# Reading a nanobody interface on COX assembly mitochondrial protein

## The surface under the binder

The binder covers a mostly helical surface of COX assembly mitochondrial protein from Mucoromycota. Nonpolar side chains run through its middle, lysines and arginines sit among them, and a short polar loop lies to one side. Such a surface asks for greasy side chains in the center and well-placed charge around them. The binder is a nanobody, a single antibody domain that reaches its target mainly through three loops, CDR1 to CDR3.

Every structure and ranking below is a computer model's prediction, and none has been tested in the laboratory.

Target sequence: MGKTQQSELSNPFVNRETQQLHALTRAEEEACFKDLKQRALVKCSEAVQDFVKCSQDHNVTVVITCRGKARAMNDCLKQYTTQEELDKLKLAKIERKTEILTARART

Starting nanobody: EVQLVESGGGQVETGGSLRLSCQASGSTSSLELMAWFRQRPGKEREFVATIIMLLDFTTYGSSVKGRFTISRDNAKSTVYLQMNSLKPEDTAVYYCYAASEDGDSWGQGTQVTVSS

Computed backbone of the complex, before any changes:
Amino acid sequence: MGKTQQSELSNPFVNRETQQLHALTRAEEEACFKDLKQRALVKCSEAVQDFVKCSQDHNVTVVITCRGKARAMNDCLKQYTTQEELDKLKLAKIERKTEILTARART
Amino acid sequence: EVQLVESGGGQVETGGSLRLSCQASGSTSSLELMAWFRQRPGKEREFVATIIMLLDFTTYGSSVKGRFTISRDNAKSTVYLQMNSLKPEDTAVYYCYAASEDGDSWGQGTQVTVSS
């Protein structure tokens, strides 16, 4: 069971070990991706709705008529699905995990 | 340029299932979305389903929602259309479509025939 906090690490990990920090599991990382996706869809809800409505209204010509709306949706989603945004979610989950472990050690 | 090859079409009975595949090749790193369209006899080409490559976001035409599922594999260049509970009115030529930064591409189509 390895743990790695390389950005804050290089440090004497023993004291950080009172919380037993380690990398997120695969399931926890997948949960972060799902959270990121949901947040991006909320942030881009107008662009998503525009494309969906267009695709329903232009059933025969959707790829031609709605191409601009599809591109706008994709461009919006790209802004909120960066590695920086994902890293923020991962760090928040790591911090919460540490807080839970620290609180349990006090009881 | 992206080239698209559909496969998986054929003849199936009402209530049956069929899975279409569309393999993209060429400059696939700039793909923004892939989609399926169909052209029923005597009708114009109509939207079936699309998948946005960034987050695998999907949307469906109203006539197929709940029965058809668009997906893609881990190789990220192949898209599928799982068609369940097929009806005679689903008989059509099914076309794969891809949109990229460099332009749009259509496949040559694959025939799906649903017999009663």

Residues are numbered sequentially along each chain, not by an antibody scheme.

In the starting design, CDR2 does most of the nonpolar work. Its Leu55 and Phe57 cover target residues that include Leu41, Val48, Val52 and Leu77, while Leu54 rests on Leu77 and Lys78. Charge pairs lie nearby: binder Glu32 with target Arg71, and binder Asp104 with target Arg67. Framework residues Phe37, Phe47 and Trp106 add contacts around target Val62 and Val63. This design is the first parent. Each new design is compared with the current parent and replaces it only if it ranks better.

## CDR2 across the helices

The first substitution was Leu54→Gln, in CDR2. The design ranked level with the parent, which was kept. Leu54 had rested on target Leu77 and Lys78. Gln54 kept both, reached Asn74 and formed a hydrogen bond to Thr81. The new polar contact may have merely offset the loss of a greasy side chain at a site that mixes polar and nonpolar neighbors.

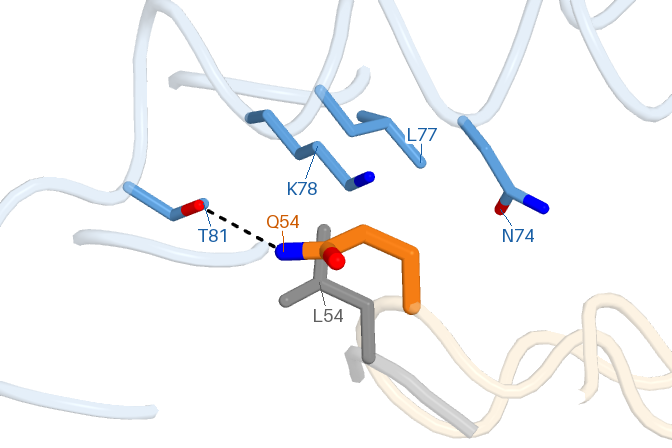
Close-up of Leu54→Gln, with the old side chain gray, the new one orange, and target residues Asn74, Leu77, Lys78 and Thr81 blue. These views use one predicted model apiece and draw its polar contacts as dashes; the discussion ignores those that don't recur across predictions.

The next design carried Leu55→Asn/Phe57→Tyr, two CDR2 changes at the nonpolar center. It ranked worse, and the parent stayed. Leu55 had covered target Lys37, Leu77 and Thr81, with a hydrogen bond from its backbone to Lys37; Phe57 had covered Leu41, Val48, Val52 and Met73. The model could not place the new binder with confidence, so there are no replacement contacts to read. Both substitutions add polarity to a greasy region, a plausible cause, but this design alone cannot divide the blame.

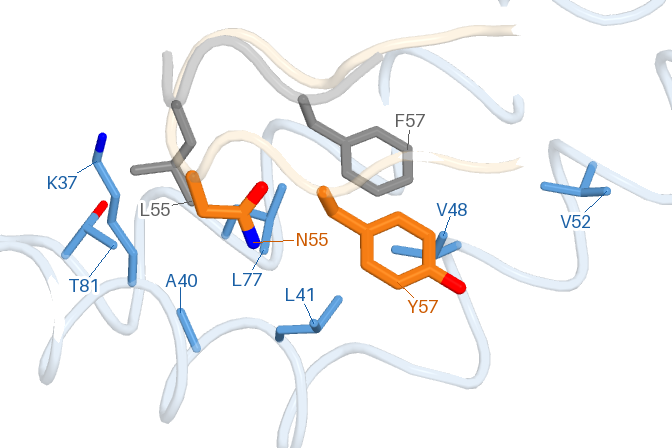
Close-up of Leu55→Asn/Phe57→Tyr, with target residues Lys37, Ala40, Leu41, Val48, Val52, Leu77 and Thr81.

Leu54→Val returned to the neighboring CDR2 position. It was predicted to be harmless, neither gaining nor losing rank, so the parent did not change. The shorter Val54 still touched target Leu77 and Lys78, and also Asn74. Both side chains are nonpolar, which probably explains why so little changed.

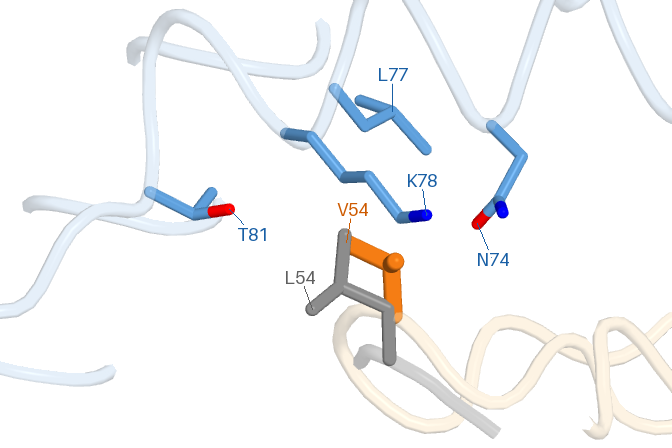
Close-up of Leu54→Val, with target residues Asn74, Leu77, Lys78 and Thr81.

Phe57→Val/Thr59→Trp moved an aromatic ring from one CDR2 position to another. The design was about as good a predicted binder as the parent, which remained in place. Val57 kept only target Leu41 from the set that Phe57 had covered. Trp59, replacing a threonine that had only grazed Phe51 and Val52, took up Val48, Val52 and Met73. The new ring may have compensated for the lost one, since much of the same nonpolar surface stayed covered.

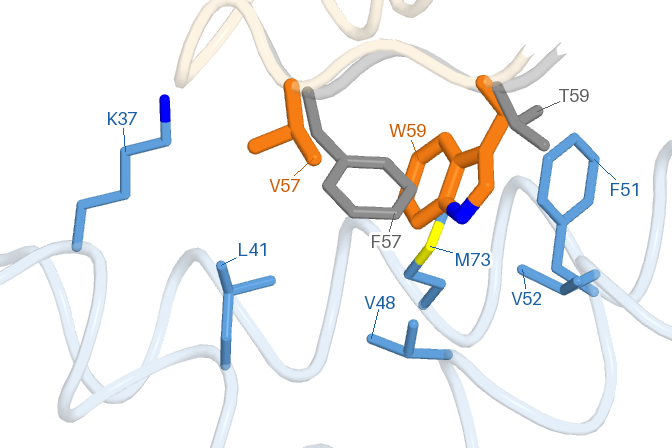
Close-up of Phe57→Val/Thr59→Trp, with target residues Lys37, Leu41, Val48, Phe51, Val52 and Met73.

Met53→Gly/Leu54→Tyr changed two adjacent CDR2 residues. Its rank was essentially that of the parent, and neither change was carried forward. Met53 had made no steady contact with the target, and Gly53 only brushed Asn74. Tyr54 gave up Leu77 and Lys78 for Thr81. Elsewhere, binder Leu33 gained target Val63 and Leu55 gained Leu41. These gains may have balanced the losses at position 54.

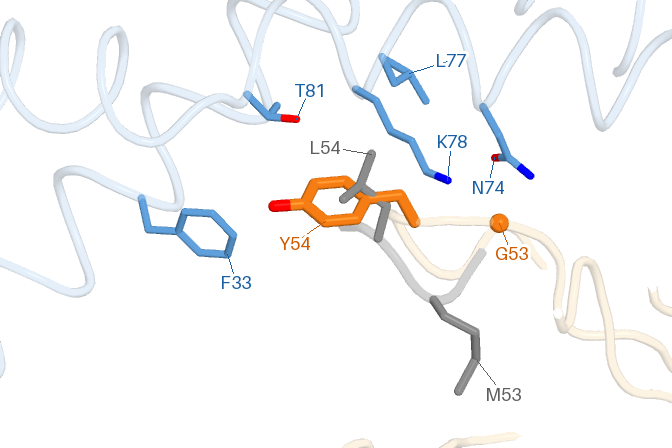
Close-up of Met53→Gly/Leu54→Tyr, with target residues Phe33, Asn74, Leu77, Lys78 and Thr81.

## CDR3 beside the arginines

Glu101→Asp shortened an acidic side chain in CDR3. The prediction showed no meaningful change in rank, and the parent held. Glu101 had lain at the fringe of target Arg71; Asp101 lay equally loosely near Arg67 and Arg71. The negative charge was preserved and neither version held the target firmly, so a small effect is unsurprising.

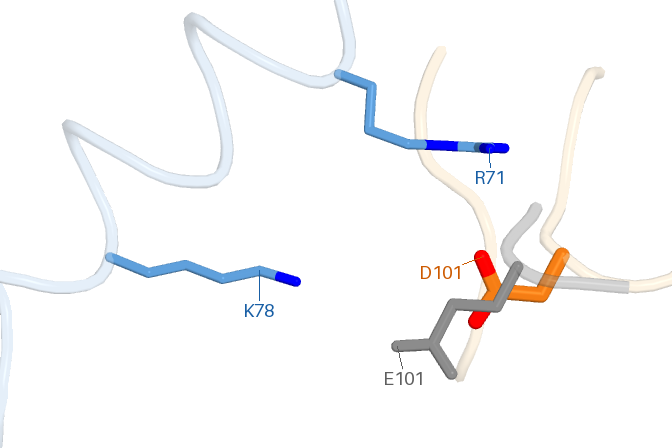
Close-up of Glu101→Asp, with target residues Arg71 and Lys78.

Asp104→Glu made the opposite change, lengthening an acidic CDR3 side chain. It too ranked about equal to the parent, which was retained. Asp104 had formed a salt bridge with target Arg67. Glu104 lost it, keeping only light contact with Arg67 and Ile64. Equal charge did not guarantee an equal contact, yet the ranking hardly responded, which suggests that this salt bridge added little to it.

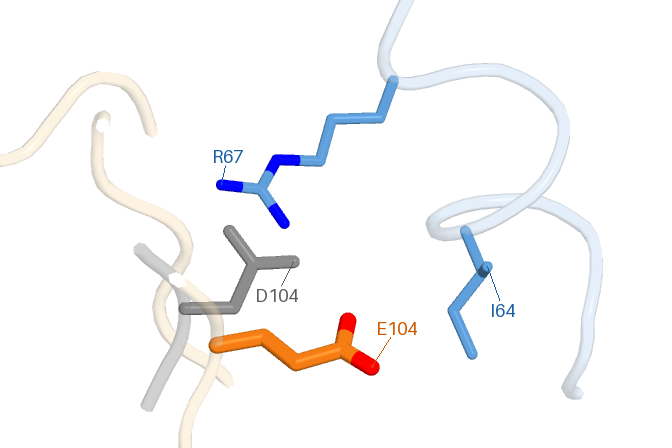
Close-up of Asp104→Glu, with target residues Ile64 and Arg67.

Tyr97→Phe removed a hydroxyl group from an aromatic CDR3 residue. The substitution was predicted to be harmless but brought no gain, so Tyr97 stayed in the parent. Both side chains rested on target Val63. For a nonpolar neighbor like this, the ring is probably the part that matters.

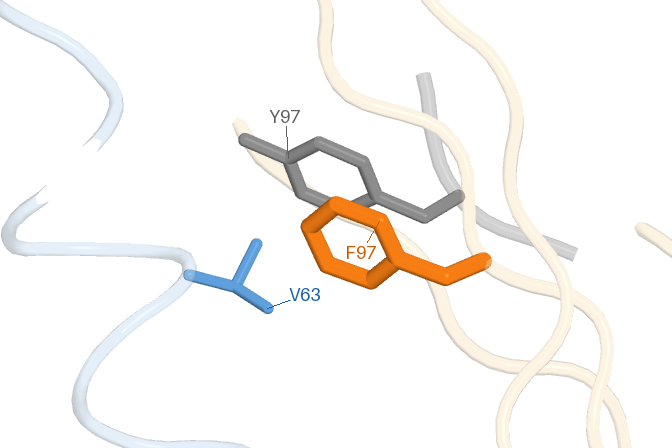
Close-up of Tyr97→Phe, with target residue Val63.

Tyr97→Phe/Asp104→Gly kept that aromatic swap and also removed the acidic side chain at position 104. The pair ranked alongside the parent and did not displace it. Phe97 again sat on target Val63, while Gly104 had no steady contact and the salt bridge to Arg67 was gone. Binder Phe37 gained target Val60. As Tyr97→Phe had been neutral by itself, losing the acid also appears tolerable, in line with the Asp104→Glu result.

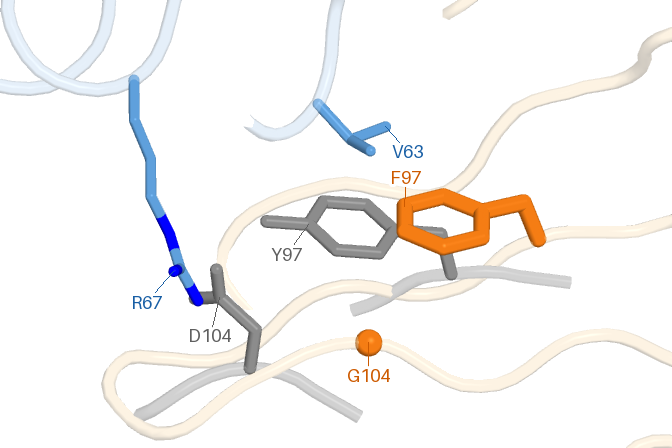
Close-up of Tyr97→Phe/Asp104→Gly, with target residues Val63 and Arg67.

Ser100→Arg/Asp104→Glu placed a positive charge in CDR3 and lengthened the acid nearby. Its predicted rank matched the parent's, and the parent was kept. Ser100 had only grazed target Arg67 and Arg71; the backbone of Arg100 formed a hydrogen bond to Arg67. Glu104 again touched Arg67 lightly, without the salt bridge. The backbone bond may have been offset by placing an arginine near arginines of like charge.

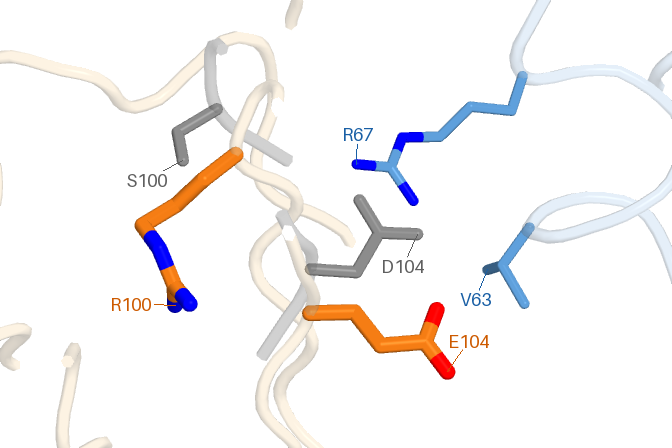
Close-up of Ser100→Arg/Asp104→Glu, with target residues Val63 and Arg67.

## CDR2 positions 54 and 57 together

Leu54→Gln/Phe57→Tyr joined two CDR2 substitutions already met in other designs. Together they ranked about the same as the parent, which stayed unchanged. Gln54 touched target Asn74, Leu77 and Lys78 and bonded to Thr81, as before. Tyr57 kept all four of Phe57's partners: Leu41, Val48, Val52 and Met73. The added hydroxyl was evidently tolerated here. That points back to Leu55→Asn as the likelier source of the earlier poor ranking, though a combined effect is not ruled out.

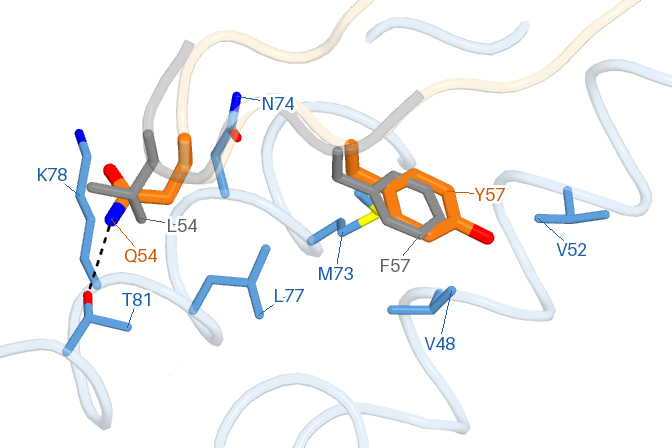
Close-up of Leu54→Gln/Phe57→Tyr, with target residues Val48, Val52, Met73, Asn74, Leu77, Lys78 and Thr81.

## CDR1 and its CDR2 neighbor

Leu33→Tyr/Met53→Ile changed one residue in CDR1 and one in CDR2. The design ranked far better and became the new parent, with both substitutions carried forward. Leu33 had only skimmed target Ala70, whereas Tyr33 settled against Phe51 and Ala70. Position 53 had no steady contact before or after. Binder Glu32 gained contacts with Arg71 and Asn74, and Phe37 gained Val60. There were costs: Leu55 lost its backbone hydrogen bond to Lys37 and its contact with Thr81, and Phe57 lost Val48. The larger aromatic side chain at 33 is a reasonable explanation, but the two substitutions were never separated.

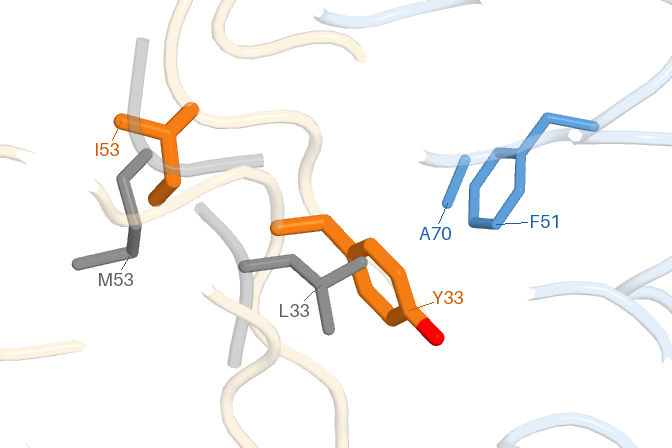
Close-up of Leu33→Tyr/Met53→Ile, with target residues Phe51 and Ala70.

## The center of CDR2

Leu55→Phe enlarged a nonpolar CDR2 side chain. It made a far poorer predicted binder, and the parent kept Leu55. In this parent, Leu55 covered target Lys37, Leu41 and Leu77; Phe55 kept the first and last but exchanged Leu41 for Thr81. Binder Phe57 regained Val48 and Ala99 touched Arg67, but Arg45 lost a backbone-to-backbone hydrogen bond with Val60, and Leu54 lost Leu77. The bulkier ring may simply fit this site less well than leucine.

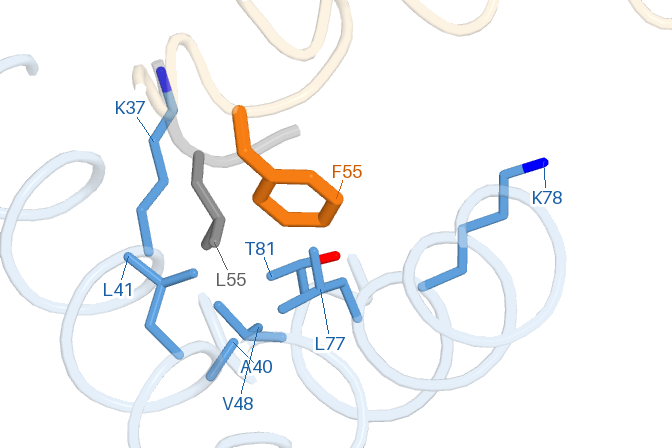
Close-up of Leu55→Phe, with target residues Lys37, Ala40, Leu41, Val48, Leu77, Lys78 and Thr81.

## The CDR3 loop at position 99

Ala99→Ser exchanged a small nonpolar CDR3 residue for a small polar one. The design ranked better and became the parent, now carrying Ser99 along with Tyr33 and Ile53. Neither Ala99 nor Ser99 made steady contact with the target. The one listed change, binder Glu101 coming close to target Asp75, brings like charges together and would not be expected to help. The contacts therefore leave the gain unexplained.

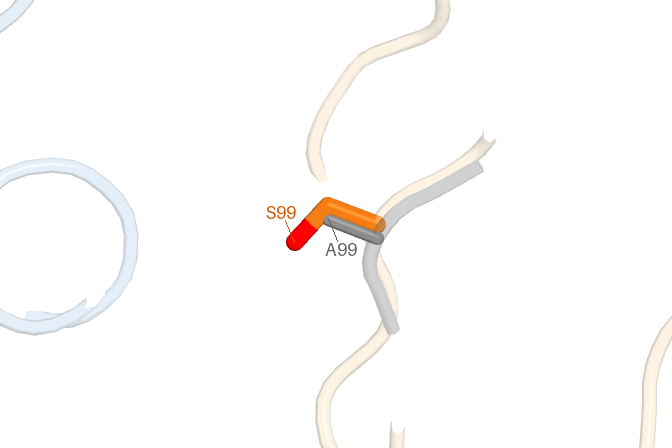
Close-up of Ala99→Ser, where no target residue lies close enough to be drawn.

## Where CDR2 and CDR3 meet the lysine

Leu54→Phe/Glu101→Gly altered CDR2 and CDR3 together. This design ranked far worse, so the parent kept both original residues. Phe54 held on to target Leu77 and Lys78 and added Thr81. In this parent, Glu101 formed a salt bridge with Lys78 despite its closeness to Asp75; Gly101 only grazed Arg71. Binder Glu32 also lost Asn74, and Arg45 lost its contacts with Val60, including a backbone hydrogen bond. Loss of the acidic side chain may have contributed, but the design cannot separate it from the change at 54.

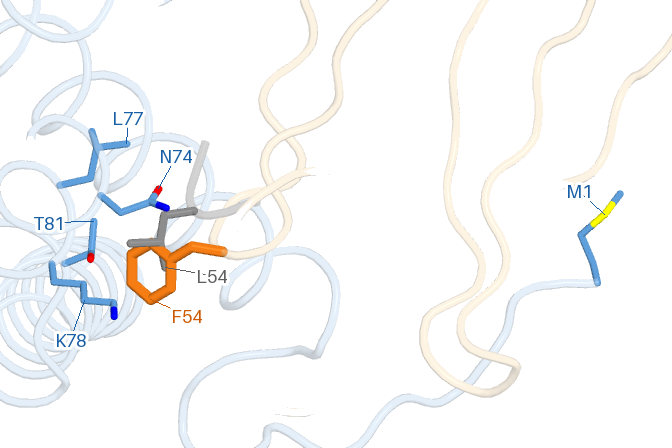
Close-up of Leu54→Phe, with target residues Met1, Asn74, Leu77, Lys78 and Thr81.

Leu54→Asn/Leu55→Met replaced two neighboring leucines in CDR2. The pair was predicted to be strongly harmful, and the parent was left as it was. Leu54's contacts with target Leu77 and Lys78 gave way to a faint touch on Lys37. Met55 kept Lys37, Leu41 and Leu77 and added Thr81, but lost Ala40 and Val48. Binder Ile52 also lost Phe51, and Trp106 lost Val60. Less nonpolar cover is a likely factor, though neither substitution can be blamed alone.

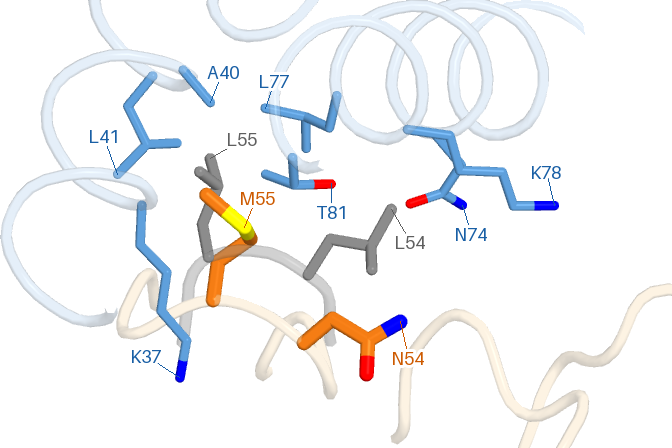
Close-up of Leu54→Asn/Leu55→Met, with target residues Lys37, Ala40, Leu41, Asn74, Leu77, Lys78 and Thr81.

## The assembled interface

The best design overall was the Ala99→Ser design, which differs from the start by Leu33→Tyr, Met53→Ile and Ala99→Ser. It ranked far better than the starting nanobody, and its interface is modelled with confidence.

Best design: EVQLVESGGGQVETGGSLRLSCQASGSTSSLEYMAWFRQRPGKEREFVATIIILLDFTTYGSSVKGRFTISRDNAKSTVYLQMNSLKPEDTAVYYCYASSEDGDSWGQGTQVTVSS

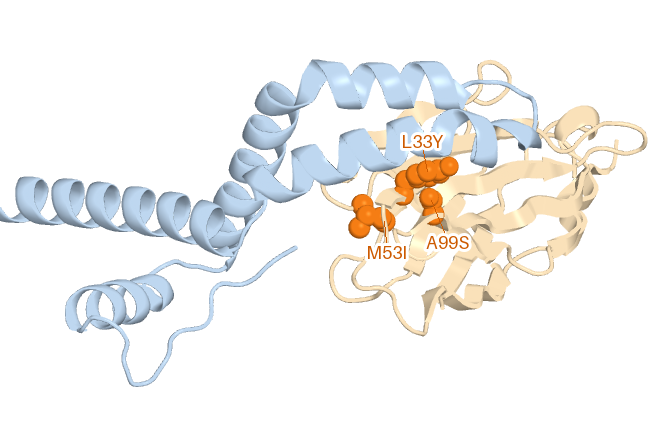
The whole final complex, with the target pale blue, the binder pale orange, and the side chains that differ from the start shown as orange spheres.

## What this target wants from a binder

The predictions favor a nonpolar CDR2 core against target Leu41, Val48, Val52 and Leu77. Position 55 is the most demanding: leucine was preferred, phenylalanine alone was strongly disfavored, and designs with asparagine or methionine also fell, though each carried a second change. Position 57 favors nonpolar cover but accepts tyrosine, and even valine when tryptophan sits at 59.

Position 54 is more forgiving. Glutamine and valine were each neutral in the starting design; phenylalanine and asparagine appeared only in poor designs with other changes, so their own effects remain open.

In CDR1, tyrosine at 33 is the promising choice, resting on target Phe51 and Ala70, though its gain was shared with isoleucine at 53. In CDR3, an aromatic residue at 97 suits Val63, with or without a hydroxyl. Serine at 99 is favored for reasons the contacts do not show.

Charge needs more caution. Acid at 104 can pair with target Arg67, yet losing that pairing cost little in the starting design. Acid at 101 can reach Lys78 and is sensible to keep, although its removal was never tested alone. Above all, the predictions advise against disturbing Leu55 and against assuming that an extra contact will bring a better rank.